# Nanobody edits against ribonuclease P protein component 2

The target was ribonuclease P protein component 2 from Aeropyrum.

Target sequence: MRLRRLAGRRPRRRYVAFEVLSLDGPPPGKGEFEEALRGVYLKAFGAESLALARPRIVYYEEESGRGVVAVVRDYRYHILAALGLVRMAGGRRVLVVPLRTSGTVKGALRAFRSPGAPGRGGV

Starting nanobody (both chains numbered sequentially): QVQLVESGGGLVQAGGSLRLSCAASGSTSNIMMMGWYRQAPGKQRELVAAIVGKDYLEYADSVKGRFTLSRDNAKNTVYLQMNSLKPEDTAVYYCNVVTKGDYWGQGTQVTVSS

Predicted complex (target, then binder):
């Protein structure tokens, strides 16, 4: 048990797909949303938690507000809560809807694939 | 629909280098992820390297520092520069492009002899 954690140099990550629904015009830009998410996380869980969780937007479609955030596995529920707490980003009122959590980026991106589109399923 | 053209595989001695390329054509306006997977005989297909969105790079731990993924956005082409090749890198390498669908190349053999 302990040897597995000592052998691992990189923390395992989780990837949460989400959609940002803007109530006041177009969705916020990637940087605007990332700032809002970090701010909400910091207020809810503090600086030490934020530093350990290392949330990062790894995919963001500014036209639709669809994105994927990476987080250290042990903080997956913290990031889910933070997503739900975002109310303003880039001066716009927003609602954030989590869609899928996965251990891989590709798994999270399945939230944005069309039903019945080509694909055999991935790793 | 997306078509993928892979090239650059072959036989190389350990310590050598290869460069793989994959050009995507067709309905390429919404590419979310491009990269390379590999599958050795008797093993499961594994991620080697991918570009997610604009600029997020992900590499398998076993290839970090040796392999470099890059993209030419104008050509929708991704390149995998493989340096310091080892016999354990021997596999079929598959280009993967994710849009609204999940598209795979035919695969190209990379063989690294000791």
């Amino acid at each position: 048990m302990r040897l597995r954690r000592l052998a691992g140099r990189r923390p395992r990550r989780r990837y949460v797909a989400f959609e940002v629904l803007s109530l006041d015009g177009p969705p916020p830009g990637k940087g605007e949303f990332e700032e809002a998410l970090r701010g909400v996380y910091l207020k809810a869980f503090g600086a030490e938690s934020l530093a350990l969780a290392r949330p990062r937007i790894v995919y963001y479609e500014e036209e639709s507000g669809r994105g994927v955030v990476a987080v250290v596995r042990d903080y997956r529920y913290h990031i889910l809560a933070a997503l739900g707490l975002v109310r303003m980003a880039g001066g716009r009122r927003v609602l954030v809807v989590p869609l899928r959590t996965s251990g891989t980026v590709k798994g999270a991106l399945r939230a944005f694939r069309s039903p019945g589109a080509p694909g055999r399923g991935g790793v | 629909q997306v078509q993928l053209v892979e090239s650059g595989g072959g036989l190389v001695q350990a310590g050598g280098s290869l460069r793989l390329s994959c050009a995507a054509s067709g309905s390429t306006s919404n590419i979310m992820m491009m990269g390379w997977y590999r599958q050795a005989p008797g093993k499961q297909r594994e991620l080697v390297a991918a570009i997610v969105g604009k600029d997020y790079l992900e590499y398998a731990d076993s290839v970090k520092g040796r392999f470099t993924l890059s993209r030419d956005n104008a050509k929708n082409t991704v390149y995998l520069q493989m340096n310091s090749l080892k016999p354990e890198d021997t596999a079929v390498y598959y280009c993967n492009v994710v849009t609204k669908g999940d598209y795979w190349g035919q695969g190209t053999q990379v063989t690294v002899s000791s």

All structures and outcomes described here were predicted, and none came from measurement.

## CDR2 and CDR3 beside the basic surface

Design 1 introduced Tyr56Glu/Val98Leu. Against the starting nanobody, its predicted binding was much stronger. In CDR2, Tyr56 had hydrogen-bonded to target Arg13 and rested against Arg56 and Val58. Glutamate kept the Val58 contact and formed salt bridges with target Lys30 and Arg56. In CDR3, Val98 had touched only target Lys106, whereas the longer leucine also reached Leu109 and Arg113. Elsewhere, binder Met33 gained contact with target Val105, and binder Lys100 a hydrogen bond to the backbone of target Phe112.

Charge pairing and fuller packing were both plausible sources of the gain. The edits were carried forward together into the template, the best design so far and the basis for further edits.

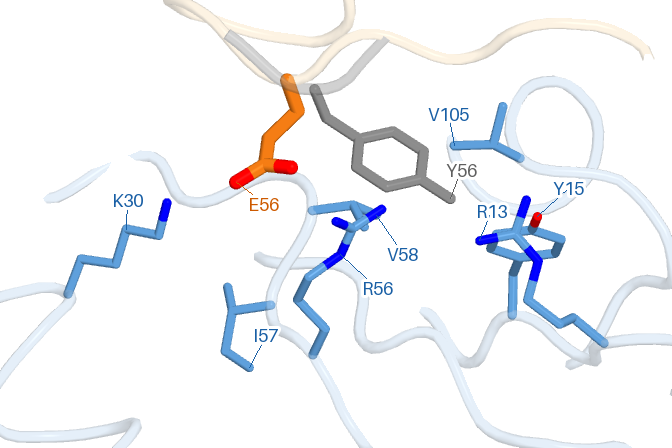
Tyr56Glu near target Arg13, Lys30, Arg56 and Val58, with the old side chain gray, the new one orange and target residues blue. In every panel, a dashed line is a polar contact in that particular model; some don't hold up in repeat predictions, and the text doesn't count them.

Design 2 carried Glu56Thr/Gly101Val/Asp102Thr. Its modelled binding strength seemed far lower than the template's, and it could not be placed reliably on the target. In the template, binder Asp102 had formed salt bridges with target Lys106 and Arg110, while binder Gly101 only grazed the surface. The threonines removed negative charge from both CDR2 and CDR3, probably a poor trade against so basic a site.

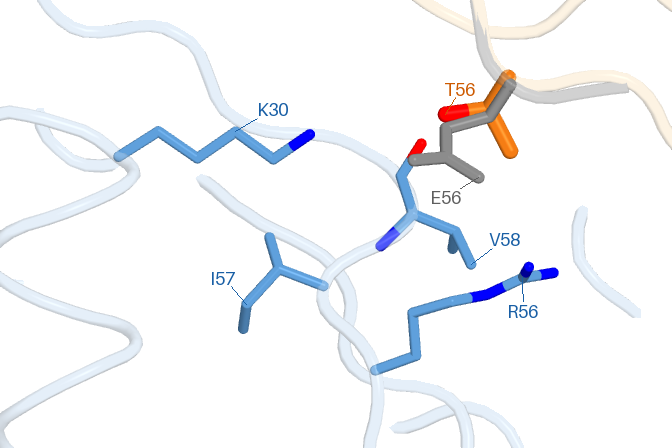
Glu56Thr, overlaid on the template's pose, beside target Lys30, Arg56 and Val58.

Design 3, Met32Arg/Glu56Lys/Glu58Arg, was predicted to be detrimental to binding relative to the template. Met32 in CDR1 had lain against target Tyr59, Leu109 and Phe112, and binder Glu58 had paired with target Arg13 and Arg56. With all three positions positive, the nanobody docked differently: its Arg32 lay near the like-charged target Arg93, its Lys56 touched target Leu21, and its Arg58 paired with target Glu19. Repulsion from the original basic site may have driven the move.

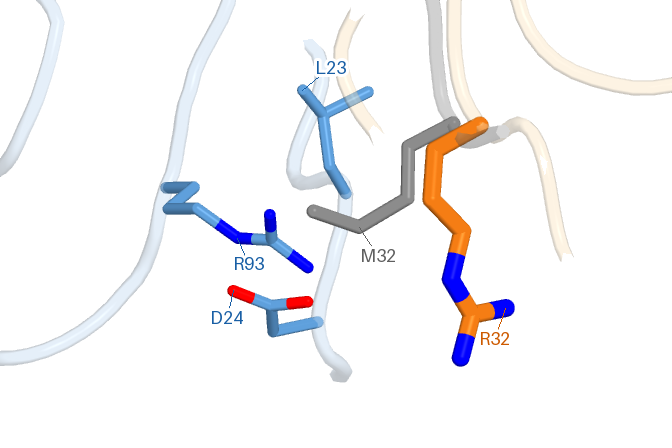
Met32Arg near target Leu23, Asp24 and Arg93, with the old binder superimposed on the new pose.

Design 4, bearing Asn96Glu/Asp102Ala, was expected to hold the target less well than the template did. Binder Asn96 had hydrogen-bonded to target Lys106, and glutamate turned this into a salt bridge. Alanine, however, lost the aspartate's salt bridges and its backbone hydrogen bond with target Pro118. Moving the acid from position 102 to 96 apparently did not replace what the aspartate had supplied.

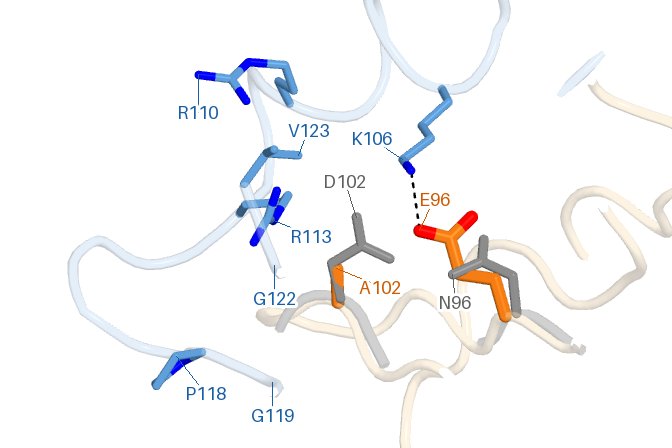
Asn96Glu/Asp102Ala with target Lys106, Arg110, Arg113 and Pro118.

Design 5 combined Thr28Ile/Glu56Tyr/Leu98Val, for which weaker binding was computed. Binder position 28 made no lasting contact with either side chain. The other edits restored the starting residues, giving up the salt bridges to target Lys30 and Arg56 and the leucine's reach to target Leu109 and Arg113. This agreed with design 1 but again left the contributions of positions 56 and 98 unseparated.

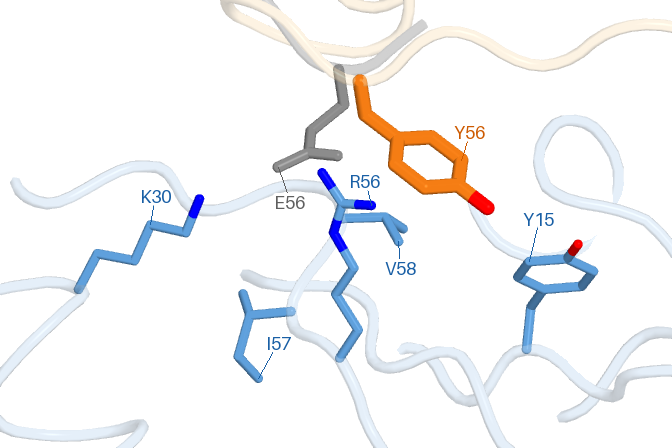
Glu56Tyr beside target Lys30, Arg56 and Val58.

## CDR3 and the target's C-terminal loop

For design 6, carrying Asn96Gln/Tyr103Gln, predicted association was strongly disfavored relative to the template. No dependable binding arrangement emerged. Glutamine lengthened the amide side chain that had bonded to target Lys106, and at position 103 it replaced a ring that had rested on target Pro118. Aromatic rings pack well against proline, so either altered geometry or lost packing could have mattered.

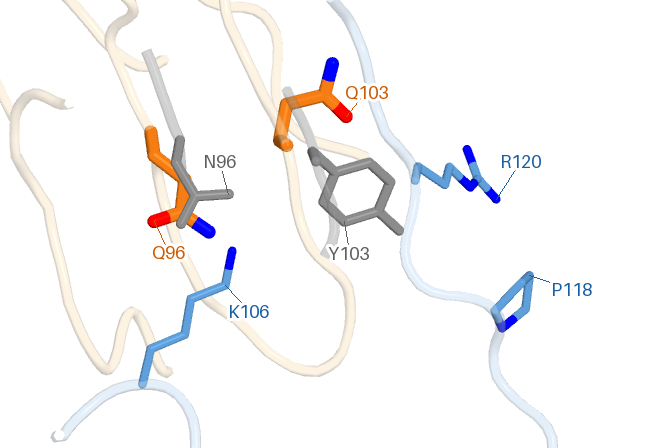
Asn96Gln/Tyr103Gln with target Lys106, Pro118 and Arg120.

Design 7 introduced Gly53Ala/Lys100Arg/Tyr103Arg. Compared with the template, it was weaker in the prediction. Binder Ala53 gained packing against target Tyr59, and binder Arg100 formed a salt bridge with target Glu61 while remaining, like the lysine, near the positive target Arg66. Binder Arg103 lost the tyrosine's contact with target Pro118, a loss that may have outweighed the additions.

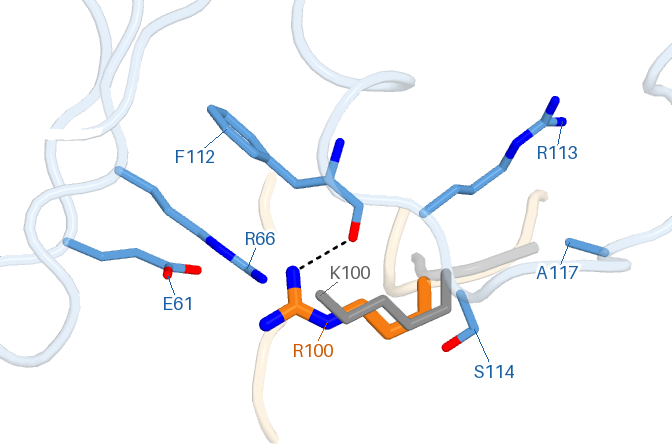
Lys100Arg among target Glu61, Arg66 and Phe112.

Design 8 carried Val52Met/Glu58Ser/Tyr103Phe, and its computed binding strength fell far below the template's. Its position on the target was uncertain. Binder Val52 had fitted against target Tyr59 and Val105, where methionine may have been too long. Serine could not reproduce the salt bridges of binder Glu58, while phenylalanine kept the ring at 103 and removed only its hydroxyl.

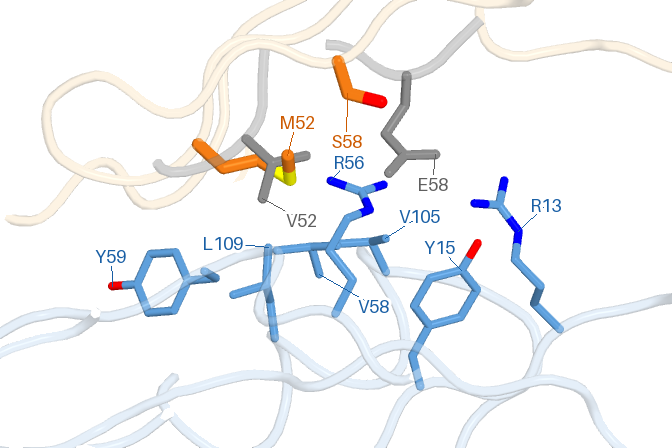
Val52Met/Glu58Ser near target Arg13, Arg56, Tyr59 and Val105.

Design 9, Gly101Arg/Asp102Ser/Tyr103Trp, was predicted to be highly detrimental to binding. It gave no trustworthy complex. The edits removed the acid paired with target Lys106 and Arg110, added a positive charge where glycine had skimmed target Arg113, and enlarged the ring beside target Pro118. A more positive CDR3 probably suited these basic neighbors poorly.

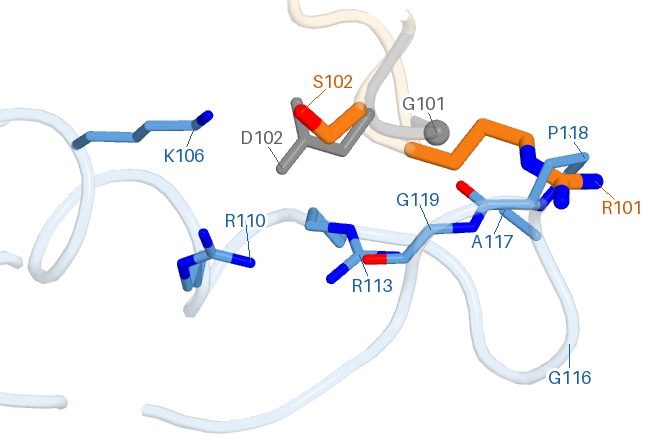
Gly101Arg/Asp102Ser, overlaid on the template's pose, with target Lys106, Arg110, Arg113 and Pro118.

Design 10, bearing Gly101Ala/Asp102Gly, was expected to hold the target far less well than the template did. Although neither new residue was bulky, the nanobody found no convincing placement. The aspartate's charge was again absent, and shifting the flexible glycine along by one position may also have disturbed the backbone pairing with target Pro118.

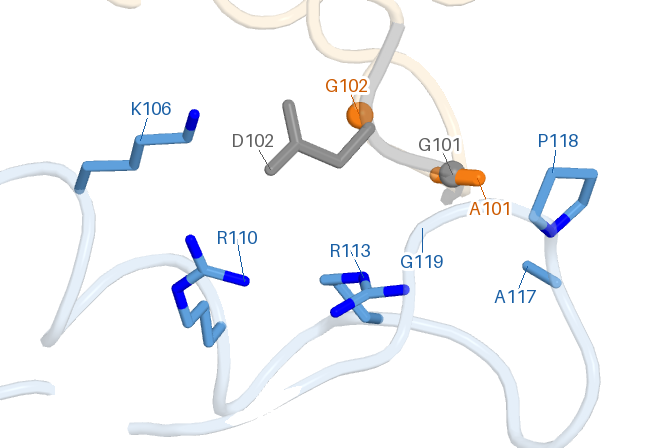
Gly101Ala/Asp102Gly, superimposed on the template's pose, near target Lys106, Arg110 and Pro118.

Design 11 combined Leu98Arg/Asp102Met, for which much weaker binding was computed. The new contacts could not be established. Arginine put a positive charge where leucine had lain against target Lys106, Leu109 and Arg113, and methionine removed the nearby acid. Together they probably turned local attraction into repulsion.

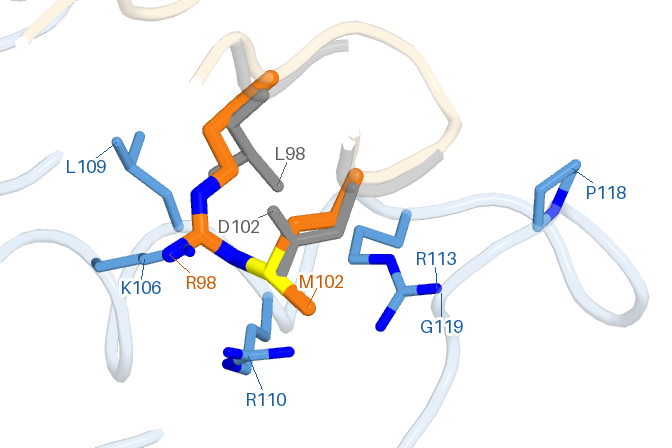
Leu98Arg/Asp102Met, placed in the template's pose, among target Lys106, Leu109, Arg110 and Arg113.

## The hydrophobic patch and its charged rim

For design 12, carrying Val52Asp/Leu98Lys, modelled association was heavily disfavored relative to the template. No reliable docking resulted, even though binder Asp102 was retained. Aspartate brought charge to a nonpolar contact with target Tyr59 and Val105, where shedding water would be costly. Lysine, for its part, would probably have been repelled by target Lys106 and Arg113.

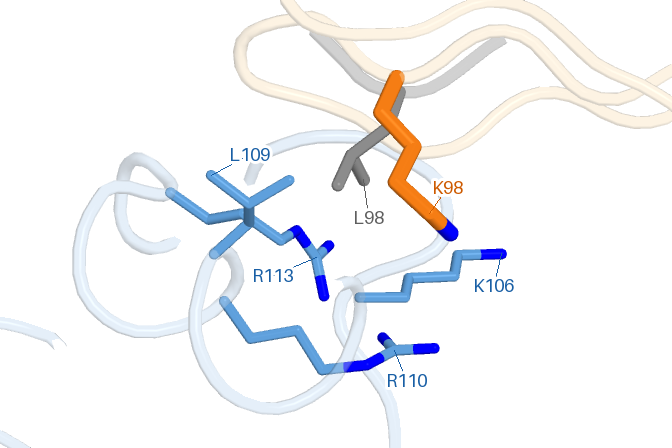
Leu98Lys, overlaid on the template's pose, beside target Lys106, Leu109 and Arg113.

Design 13 introduced Gly53Ala/Asp102Gly. Against the template, predicted binding was much weaker, and the bound geometry was unresolved. Binder Ala53 had been accommodated against target Tyr59 in design 7, so suspicion fell more on Gly102, which could form no salt bridge and may have loosened CDR3. Neither edit was tested alone.

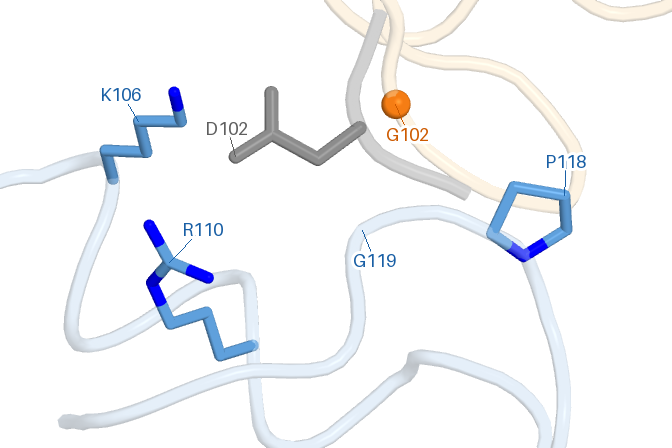
Asp102Gly, superimposed on the template's pose, with target Lys106, Arg110, Pro118 and Gly119.

Design 14 carried Met32Val/Met33Trp/Tyr103Leu. Its modelled binding strength seemed far lower than the template's. The shorter Val32 still touched target Tyr59 and Leu109 but no longer reached Phe112. Binder Trp33 kept the methionine's contacts with target Val105, Lys106 and Leu109, whereas binder Leu103 lost hold of target Pro118. Binder Lys100 also lost its hydrogen bond to target Phe112, suggesting a poorer fit across both CDR1 and CDR3.

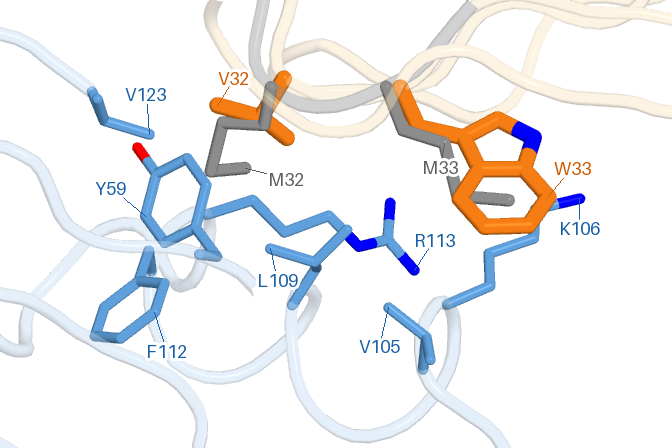
Met32Val/Met33Trp with target Tyr59, Val105, Lys106, Leu109 and Phe112.

Design 15, Met32Tyr/Lys100Pro, was predicted to harm binding severely. It had no well-defined place on the target. Tyrosine put a rigid ring where the pliable methionine had fitted among target Tyr59, Leu109 and Phe112. Proline constrained the CDR3 backbone where lysine had hydrogen-bonded to target Phe112 and Arg113. Either edit could have spoiled the fit.

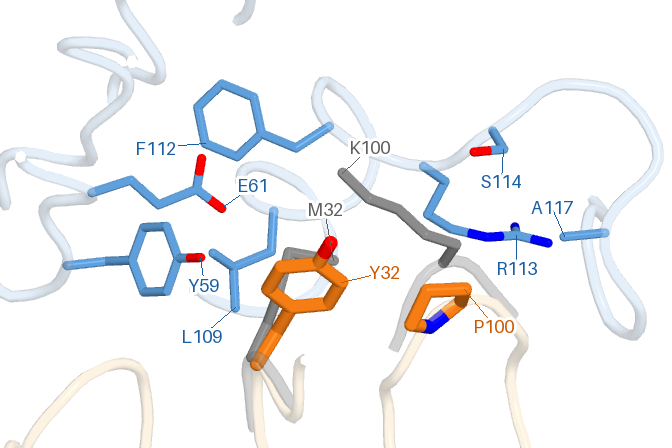
Met32Tyr/Lys100Pro, placed in the template's pose, near target Tyr59, Leu109, Phe112 and Arg113.

Design 16, bearing Glu56Tyr/Leu98Glu/Lys100Asn, was expected to hold the target better than the template did. Binder Glu98 preserved the leucine's packing against target Leu109 and formed salt bridges with Lys106 and Arg113. Neutral Asn100 removed the positive charge near target Arg66 and made a backbone hydrogen bond with target Ser114. Binder Asp102 gained a salt bridge to target Arg113, and binder Trp104 came against target Lys106.

In CDR2, Tyr56 exchanged the glutamate's salt bridges for a hydrogen bond to target Arg13 and packing against Arg56, while binder Val52 lost touch with target Tyr59. Better charge matching in CDR3 plausibly explained the gain, though no edit was isolated. All three were carried forward as the new template.

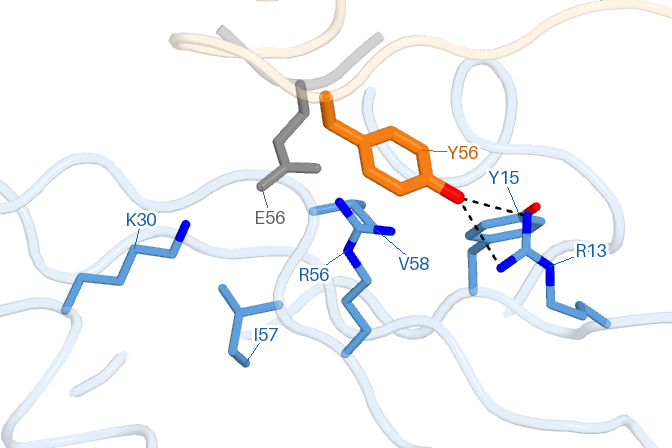
Glu56Tyr among target Arg13, Lys30, Arg56 and Val58.

Design 17 combined Glu58Asn/Gly101Tyr, for which computed binding was weaker than the new template's. Binder Glu58 now made only glancing contact, as did its replacement. Binder Tyr101 packed against target Ala117 and Pro118, which glycine had merely brushed, but binder Asp102 lost its backbone bond to that proline and Tyr103 lost its packing there. The hydrogen bond from binder Tyr56 to target Arg13 also disappeared. The added ring may have displaced more useful interactions than it made.

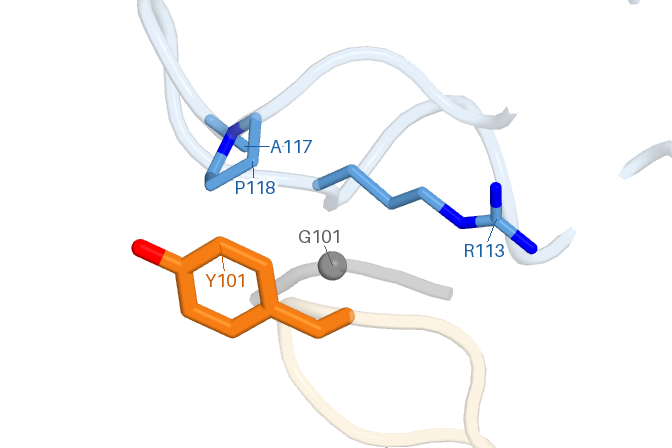
Gly101Tyr beside target Arg113, Ala117 and Pro118.

For design 18, carrying Met32Leu/Asn100Lys, predicted association was strongly disfavored relative to the template. Leucine touched the same target residues as methionine. Lysine kept the backbone bond with target Ser114 and touched Phe112, but returned a positive charge to the vicinity of target Arg66. That repulsion or leucine's branched shape may have contributed, although the contacts did not explain so large a loss.

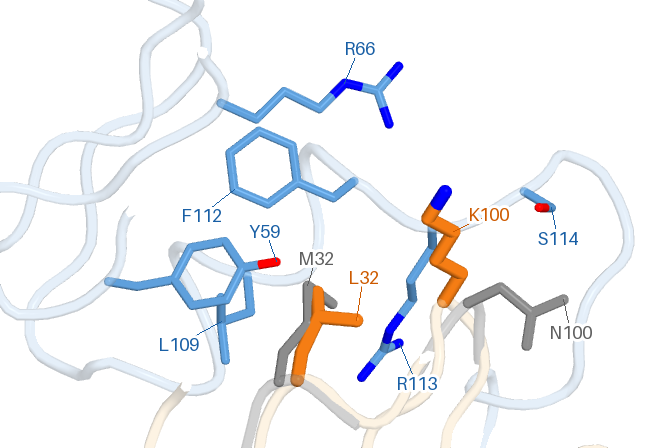
Met32Leu/Asn100Lys with target Tyr59, Arg66, Phe112 and Ser114.

Design 19 introduced Met32Ile/Asn96Gly/Tyr103Gln. Compared with the template, its predicted binding was much weaker, and no credible complex was obtained. Isoleucine brought a branched side chain to the hydrophobic patch, glycine removed the amide bonded to target Lys106, and glutamine removed the ring against target Pro118. The damage could not be assigned to any one of them.

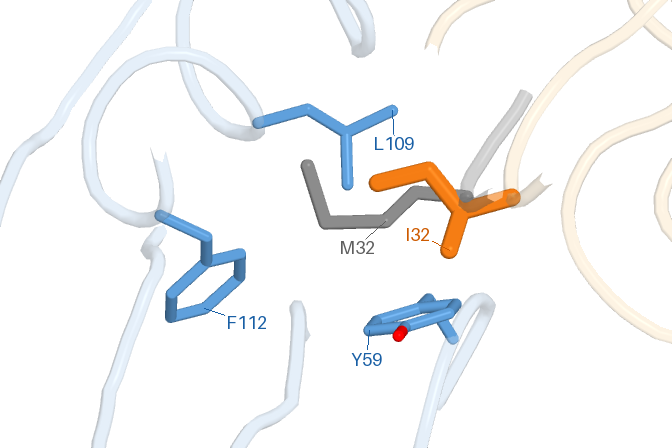
Met32Ile beside target Tyr59, Leu109 and Phe112.

## The interface as a whole

The best design overall was design 16, which had a confidently modelled interface and was predicted to bind far better than the starting nanobody. Because position 56 had returned to tyrosine, its net edits were Val98Glu/Lys100Asn.

Final sequence: QVQLVESGGGLVQAGGSLRLSCAASGSTSNIMMMGWYRQAPGKQRELVAAIVGKDYLEYADSVKGRFTLSRDNAKNTVYLQMNSLKPEDTAVYYCNVETNGDYWGQGTQVTVSS

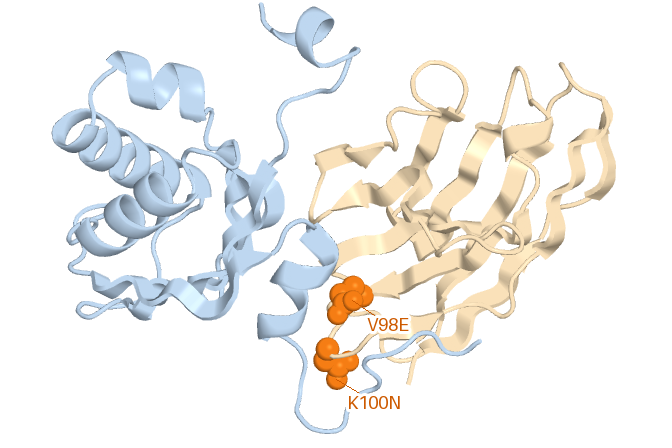
The whole final complex, with the target pale blue, the binder pale orange and the side chains changed by Val98Glu/Lys100Asn as orange spheres.

The predictions favored an acidic CDR3 facing the target's basic residues. Binder Glu98 and Asp102 paired with target Lys106 and Arg113, supported by the amide of binder Asn96 and by a neutral Asn100 alongside target Ser114. They also favored flexible nonpolar side chains at binder positions 32 and 33 around target Leu109, a compact Val52 against target Val105, and Tyr103 against target Pro118. Binder position 56 appeared in improved designs as both glutamate and tyrosine, each able to engage target Arg56 and Val58.

The predictions argued against adding positive charge at the interface, especially at position 98, and against enlarging Gly101. Every design that replaced binder Met32, Asp102 or Tyr103 also fared worse. Since edits always came in groups, these preferences were inferred from combinations, and together they pointed to a binder that kept its hydrophobic contacts and offered acids to the positive residues around them.